# Tuning a minibinder against Archaeoglobus fulgidus AF_0758

A phenylalanine at the end of a helix, beside a sheet rich in valine, leucine and isoleucine, was the most distinctive residue of this site on AF_0758, an uncharacterized protein from Archaeoglobus fulgidus. All structures and binding effects here were computed, not measured.

Target sequence: NTMTEDMKRSVMSQSLEQSFKKIQYIIHSVSFGEVPSQAVEIELQGGTLTLDKSDPEFIVAFVNYTETNPSNLPCGRVPNSVPLCINLSTGRLYTACTHTGYNFSACTLNHTIGKIVYRYKDWFLTLEAGSVFSKYSNQDYSKLLYEPRILYNATLSTPGKRFLVMTIPLLDGELSIGGSGRFRFVLNEGNSNVSLISVSNLGQDFNDAYVILRGTENKDAWCRFFERSGDVFNTTLDDTKTSYRRCSNSENAMASIKLSNVHEIIVIFRQVLFST

Starting 92-residue minibinder: SDRYEIRVRTNDPWLARLIALEIQYLAWEMGYEVEIVIEGDEVRIRFRGDPDELEEFLDMIRYIAQRFAKRLAWRLGKPTPEITVTVHTEDS

The binder's first helix lay across the target's sheet, its second strand paired with the backbone at target Thr155 and Ser157, and its second helix reached target His28 and Gly33. Each design was made from the best one so far, called the parent.

## 1. Arg17→Pro, Leu18→Asp, Tyr25→Lys

In the binder's first helix, Arg17 had formed a salt bridge with target Glu264, Leu18 had rested on target Ile268, and Tyr25 had hydrogen-bonded to target Gln24. Once these swaps were introduced, the design became a far weaker predicted binder and was dropped.

No reliable bound arrangement emerged. Proline can break a helix, aspartate suits a hydrophobic surface poorly, and lysine lacks tyrosine's flat ring, so any of them could have been responsible.

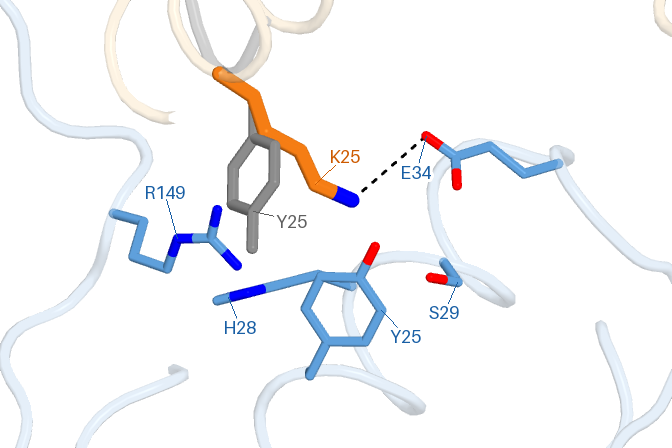
Tyr25→Lys, with the old binder overlaid on the new pose, the old side chain gray, the new one orange, and target Tyr25, His28, Ser29, Glu34 and Arg149 blue. The close-ups each come from a single predicted structure, whose polar contacts are dashed; some don't hold up in repeat predictions, and the text doesn't count them.

## 2. Leu18→Ile, Trp28→Tyr, Ile64→Leu

Binder Leu18 had touched target Ile268, and Trp28, further along that helix, had lain against target Glu147 and Phe225. Ile64, in the binder's second helix, had no lasting contact. Predicted binding strength for this variant seemed higher than for the parent, which it replaced.

Ile18 still met target Ile268, while Tyr28 hydrogen-bonded to the backbone of target Glu147. Binder Gln24 also gained a hydrogen bond to the backbone of target Ile150. A ring tipped with a hydroxyl plausibly suited this loop, though that swap was not tested alone.

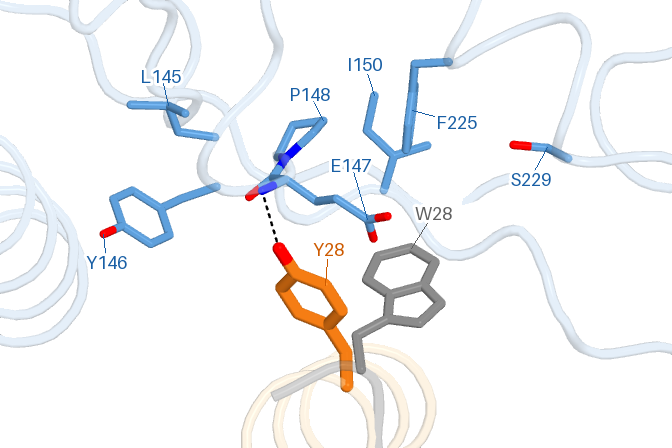
Trp28→Tyr beside target Leu145, Tyr146, Glu147 and Phe225.

## 3. Ile18→Leu, Trp74→Tyr, Thr80→Val

Binder Ile18 had leaned on target Ile268, whereas Trp74 in the second helix and Thr80 in a loop had no persistent partner. Against the target, the variant was predicted to perform on par with the parent, which stayed.

Leu18 reached the same target isoleucine, suggesting that either branched side chain could fill the space.

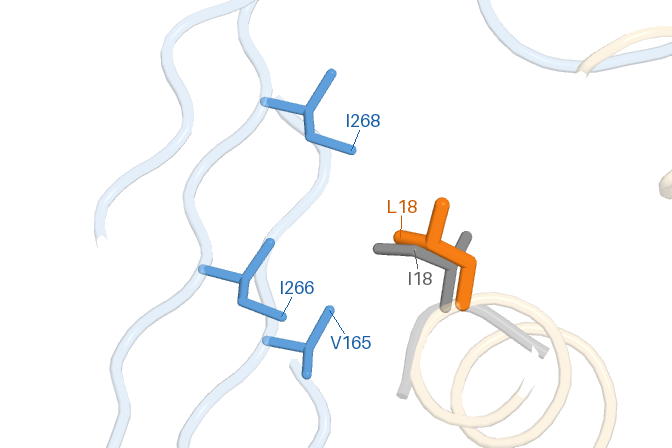
Ile18→Leu with target Val165, Ile266 and Ile268.

## 4. Thr10→Val

This swap fell in a binder loop, where Thr10 had not engaged the target. When it was evaluated, the resulting design was computed to bind about as tightly as the parent and was not kept.

Val10 also stayed off the interface, which probably explained why losing the hydroxyl mattered little.

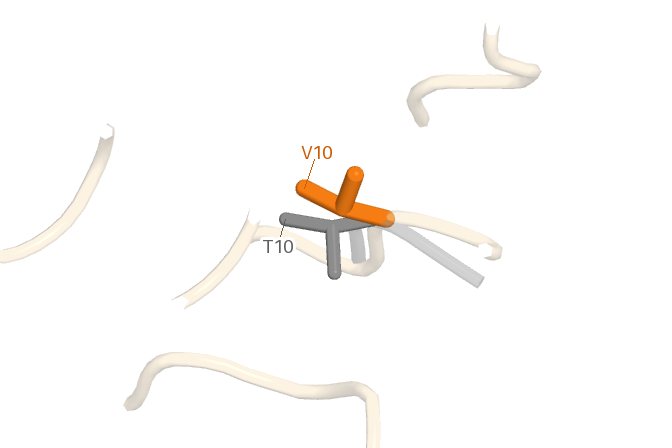
Thr10→Val, with no target residue near enough to draw.

## 5. Val8→Ile, Thr10→Val, Ile18→Leu, Leu64→Ile

Of these binder positions, spread from the first strand to the second helix, only Ile18 had held a contact, with target Ile268. Carrying all four swaps, the binder was essentially unchanged in modelled binding, so the parent remained.

Leu18 again met target Ile268, and the other new side chains found no regular partner. Such conservative changes apparently did little to the fit.

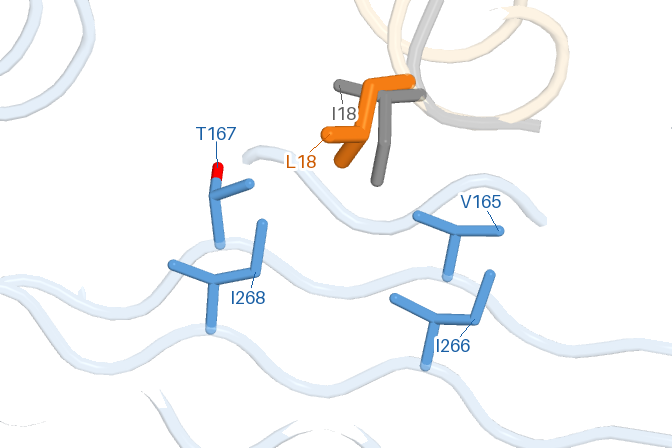
Ile18→Leu among target Val165, Thr167, Ile266 and Ile268.

## 6. Tyr28→Lys, Glu39→Asp

Binder Tyr28 had lain against target Glu147 and bonded to its backbone, while Glu39, on the second strand, had touched target Ser157. The predicted binding call for this pair was a loss, and neither was retained.

Lys28 formed a salt bridge with target Glu147 and Asp39 a hydrogen bond with target Ser157. An exposed charge pair may have been poor compensation for the ring and its backbone bond, although Asp39 could have shared the blame.

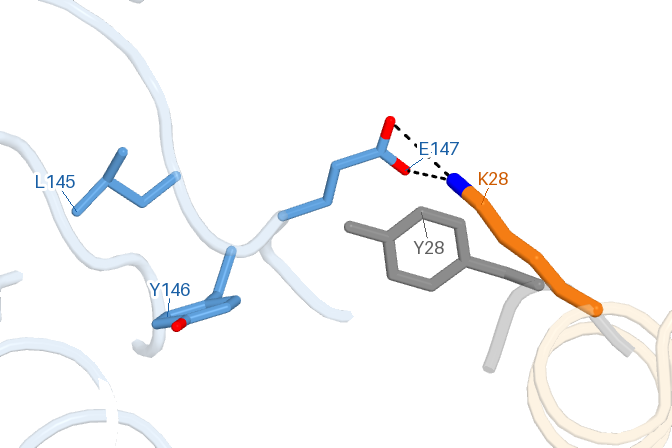
Tyr28→Lys next to target Leu145, Tyr146 and Glu147.

## 7. Ile18→Leu, Lys70→Arg, Arg75→Tyr

Binder Ile18 had contacted target Ile268. In the second helix, Lys70 had no stable partner, and Arg75 had paired with target Glu189 while sitting close to the like charge of target Arg270. With these swaps introduced, the design became a tighter predicted binder and the new parent.

Tyr75 nestled against target Phe32, Ile268 and Arg270, hydrogen-bonding to that arginine and to the backbone of target Ser31. Arg70 formed a salt bridge with target Glu34, and Leu18 added a contact with target Ile266. Trading charge repulsion for aromatic packing was a likely benefit, but the three effects were not separated.

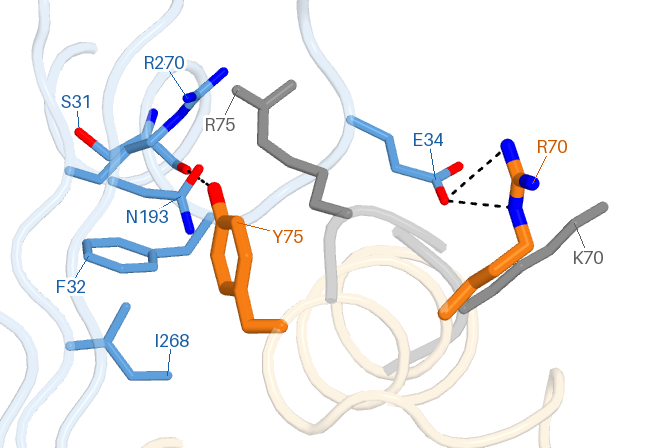
Arg75→Tyr and Lys70→Arg, with the old binder overlaid on the new pose, near target Ser31, Phe32, Glu34, Ile268 and Arg270.

## 8. Leu64→Ile, Arg70→Lys

In the binder's second helix, Leu64 had lacked a steady contact and Arg70 had paired with target Glu34. Computed binding strength for the variant seemed level with the parent, which was kept.

Lys70 still touched target Glu34 but without the salt bridge, hinting that this charge pair contributed little.

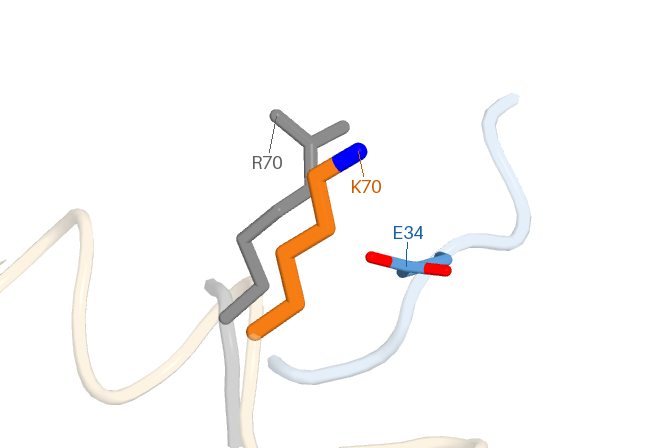
Arg70→Lys beside target Glu34.

## 9. Glu35→Thr, Arg70→Lys

Glu35, on the binder's second strand, had no consistent partner, while Arg70 had bridged to target Glu34. Against the target, this variant performed on par with the parent in the predictions and was set aside.

Here Lys70 preserved the salt bridge, and Thr35 remained unengaged. Either positive side chain appeared adequate.

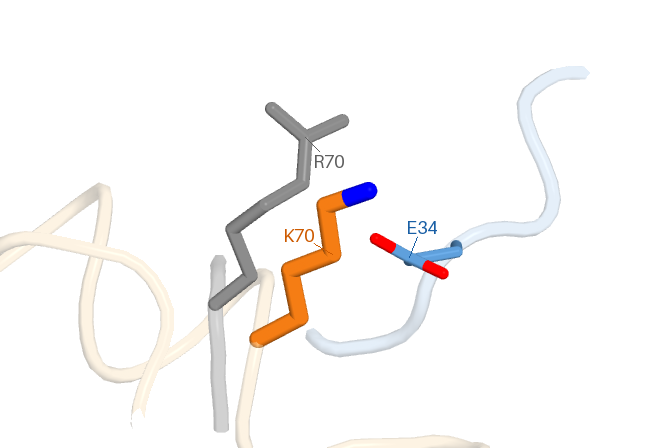
Target Glu34 with the binder's Arg70→Lys swap.

## 10. Glu35→Thr, Leu64→Ile, Arg70→Lys

Among these binder residues, only Arg70 had reached the target, at Glu34. On evaluation, the combination was expected to be as tight a binder as the parent, which stayed in place.

Lys70 again paired with target Glu34, while Thr35 and Ile64 made no lasting contact, so the interface chemistry was probably much the same.

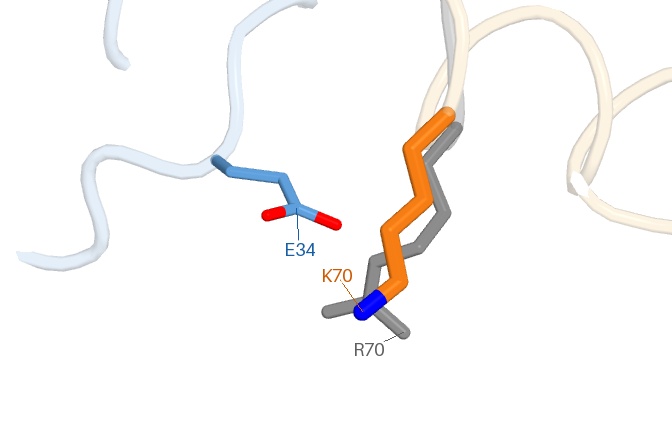
Arg70→Lys and neighboring target Glu34.

## 11. Met60→Ala, Arg70→Lys

Met60, in the binder's second helix, had no regular contact, unlike Arg70 with its bridge to target Glu34. Carrying both swaps, the binder was about unchanged in predicted binding relative to the parent and did not replace it.

Lys70 held the bridge, and Ala60 stayed clear of the target. The long methionine side chain appeared dispensable.

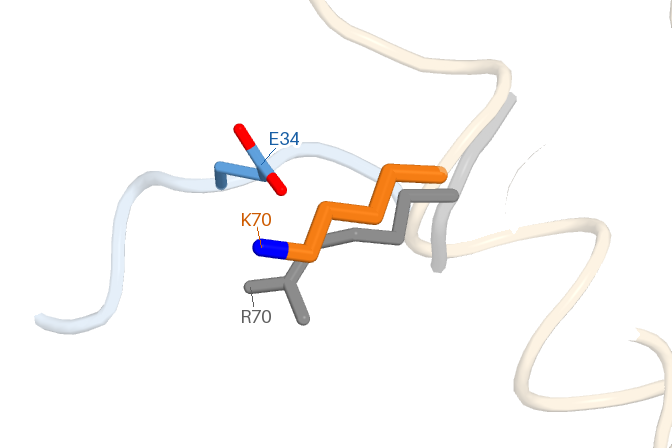
Arg70→Lys shown with target Glu34.

## 12. Met60→Ala, Leu64→Ile, Arg70→Lys

All three swaps lay in the binder's second helix, where Arg70 had paired with target Glu34 and the other two had no steady partner. The computed binding call was a slight gain, making this the parent.

Lys70 touched target Glu34 without a salt bridge. Binder Arg67 gained a backbone-to-backbone hydrogen bond with that glutamate, and binder Phe68 reached target Ser29. The helix may have settled a little differently, but the backbone bond had also appeared in design 11 without benefit, and no single swap clearly accounted for the gain.

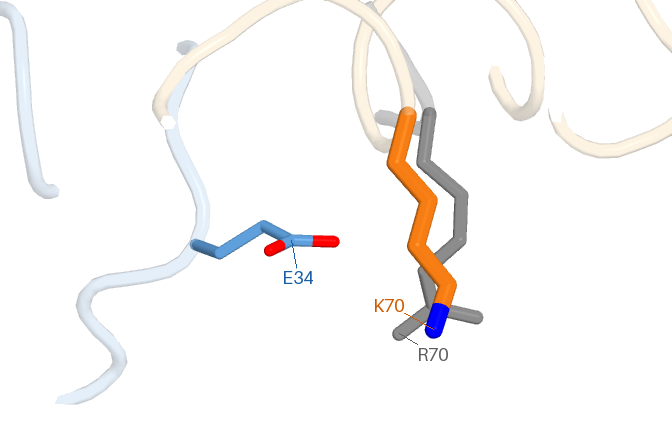
The binder's Arg70→Lys swap near target Glu34.

## 13. Glu35→Thr, Trp74→Arg, Tyr75→Trp

Binder Glu35 and Trp74 had not engaged the target. Tyr75 had sat among target Phe32, Val194, Ile268 and Arg270, hydrogen-bonding to the arginine and the target's Ser31 backbone. Once the swaps were in, the design became a weaker predicted binder and was discarded.

Trp75 still touched target Phe32 and Arg270 but lost the hydrogen bonds and the remaining packing. The bulkier ring, lacking a hydroxyl, was the likeliest cause, though indirect effects from the other swaps remained possible.

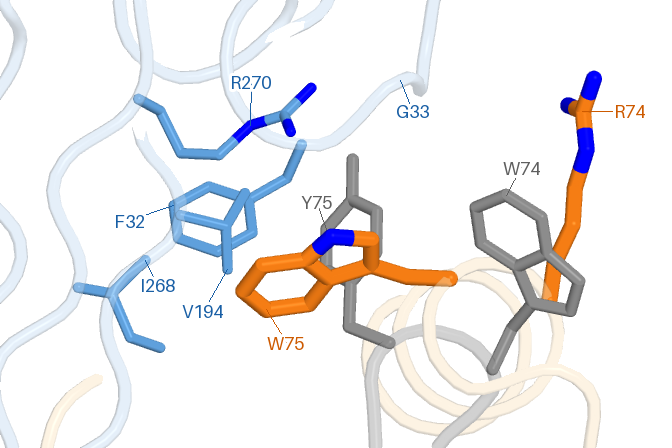
Tyr75→Trp and Trp74→Arg, with the old binder overlaid on the new pose, near target Phe32, Val194, Ile268 and Arg270.

## 14. Leu18→Tyr

Leu18, in the binder's first helix, had fitted against target Ile266 and Ile268. Predicted binding strength for this variant seemed far lower than for the parent, so leucine stayed.

Tyr18 touched target Thr167 and Ile268, and both it and binder Trp14 lost hold of target Ile266. A space that had accepted leucine and isoleucine was probably too tight and too nonpolar for tyrosine.

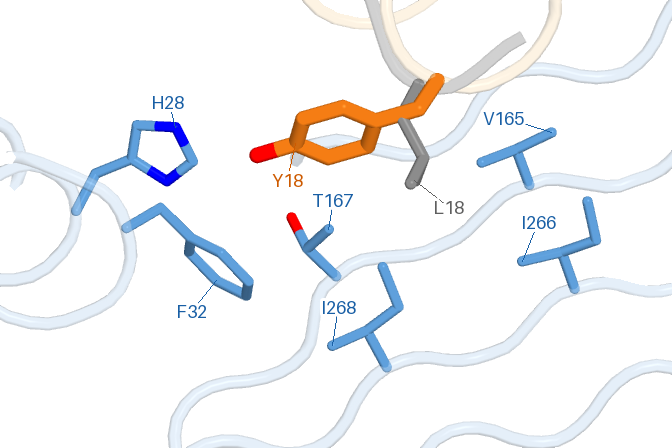
Leu18→Tyr among target His28, Phe32, Val165, Thr167, Ile266 and Ile268.

## 15. Leu15→Ala, Glu35→Thr

Neither Leu15, in the binder's first helix, nor Glu35 had made a sustained target contact. When this pair was evaluated, the result was a looser predicted binder than the parent, and it was not adopted.

Ala15 had no partner and Thr35 only grazed target Asn153, so their own contacts did not explain the loss. Since Thr35 had been tolerated in designs 9 and 10, Leu15 may have supported the first helix from within the binder.

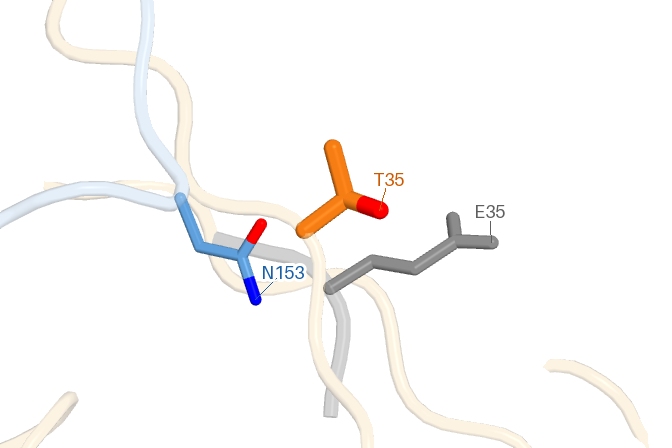
Glu35→Thr beside target Asn153.

## The resulting binder and what the target wants

Design 12 was the best overall, with predicted binding far better than the start. Its net changes were Trp28→Tyr, Met60→Ala and Arg75→Tyr.

Final sequence: SDRYEIRVRTNDPWLARLIALEIQYLAYEMGYEVEIVIEGDEVRIRFRGDPDELEEFLDAIRYIAQRFAKRLAWYLGKPTPEITVTVHTEDS

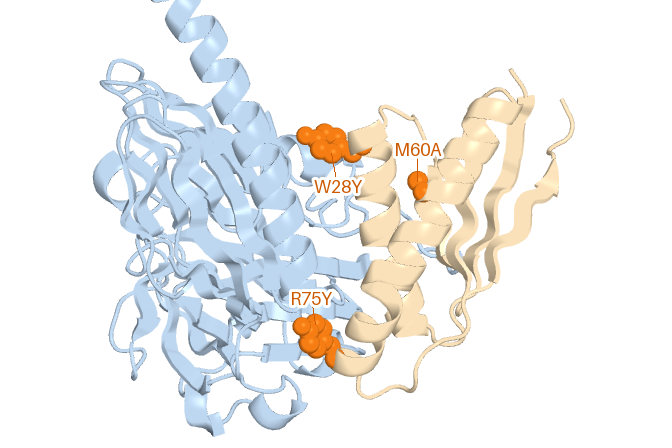
The final complex, with the target pale blue, the binder pale orange and side chains that differ from the start as orange spheres.

The predictions favored a hydrophobic first helix: binder Trp14, a leucine or isoleucine at 18, and Leu21 covering target Val165, Ile266 and Ile268. Around that core, binder Arg17 paired with target Glu264, binder Gln24 bonded to the target's loop backbone, and binder Tyr25 lay against target Glu147 and Arg149. Binder Ile36 and Ile38 supplied backbone pairing, while Phe68 and Leu72 covered target Phe32. Most of these positions were never varied, so their roles rested on modelled contacts alone.

At binder positions 28 and 75, the favored designs carried tyrosine, combining ring packing with hydrogen bonds to the target backbone, whereas position 70 accepted lysine or arginine. The predictions argued most clearly against tyrosine at 18. With less certainty, because the swaps came in groups, they also disfavored proline at 17, aspartate at 18, lysine at 25 or 28, tryptophan at 75 and alanine at 15.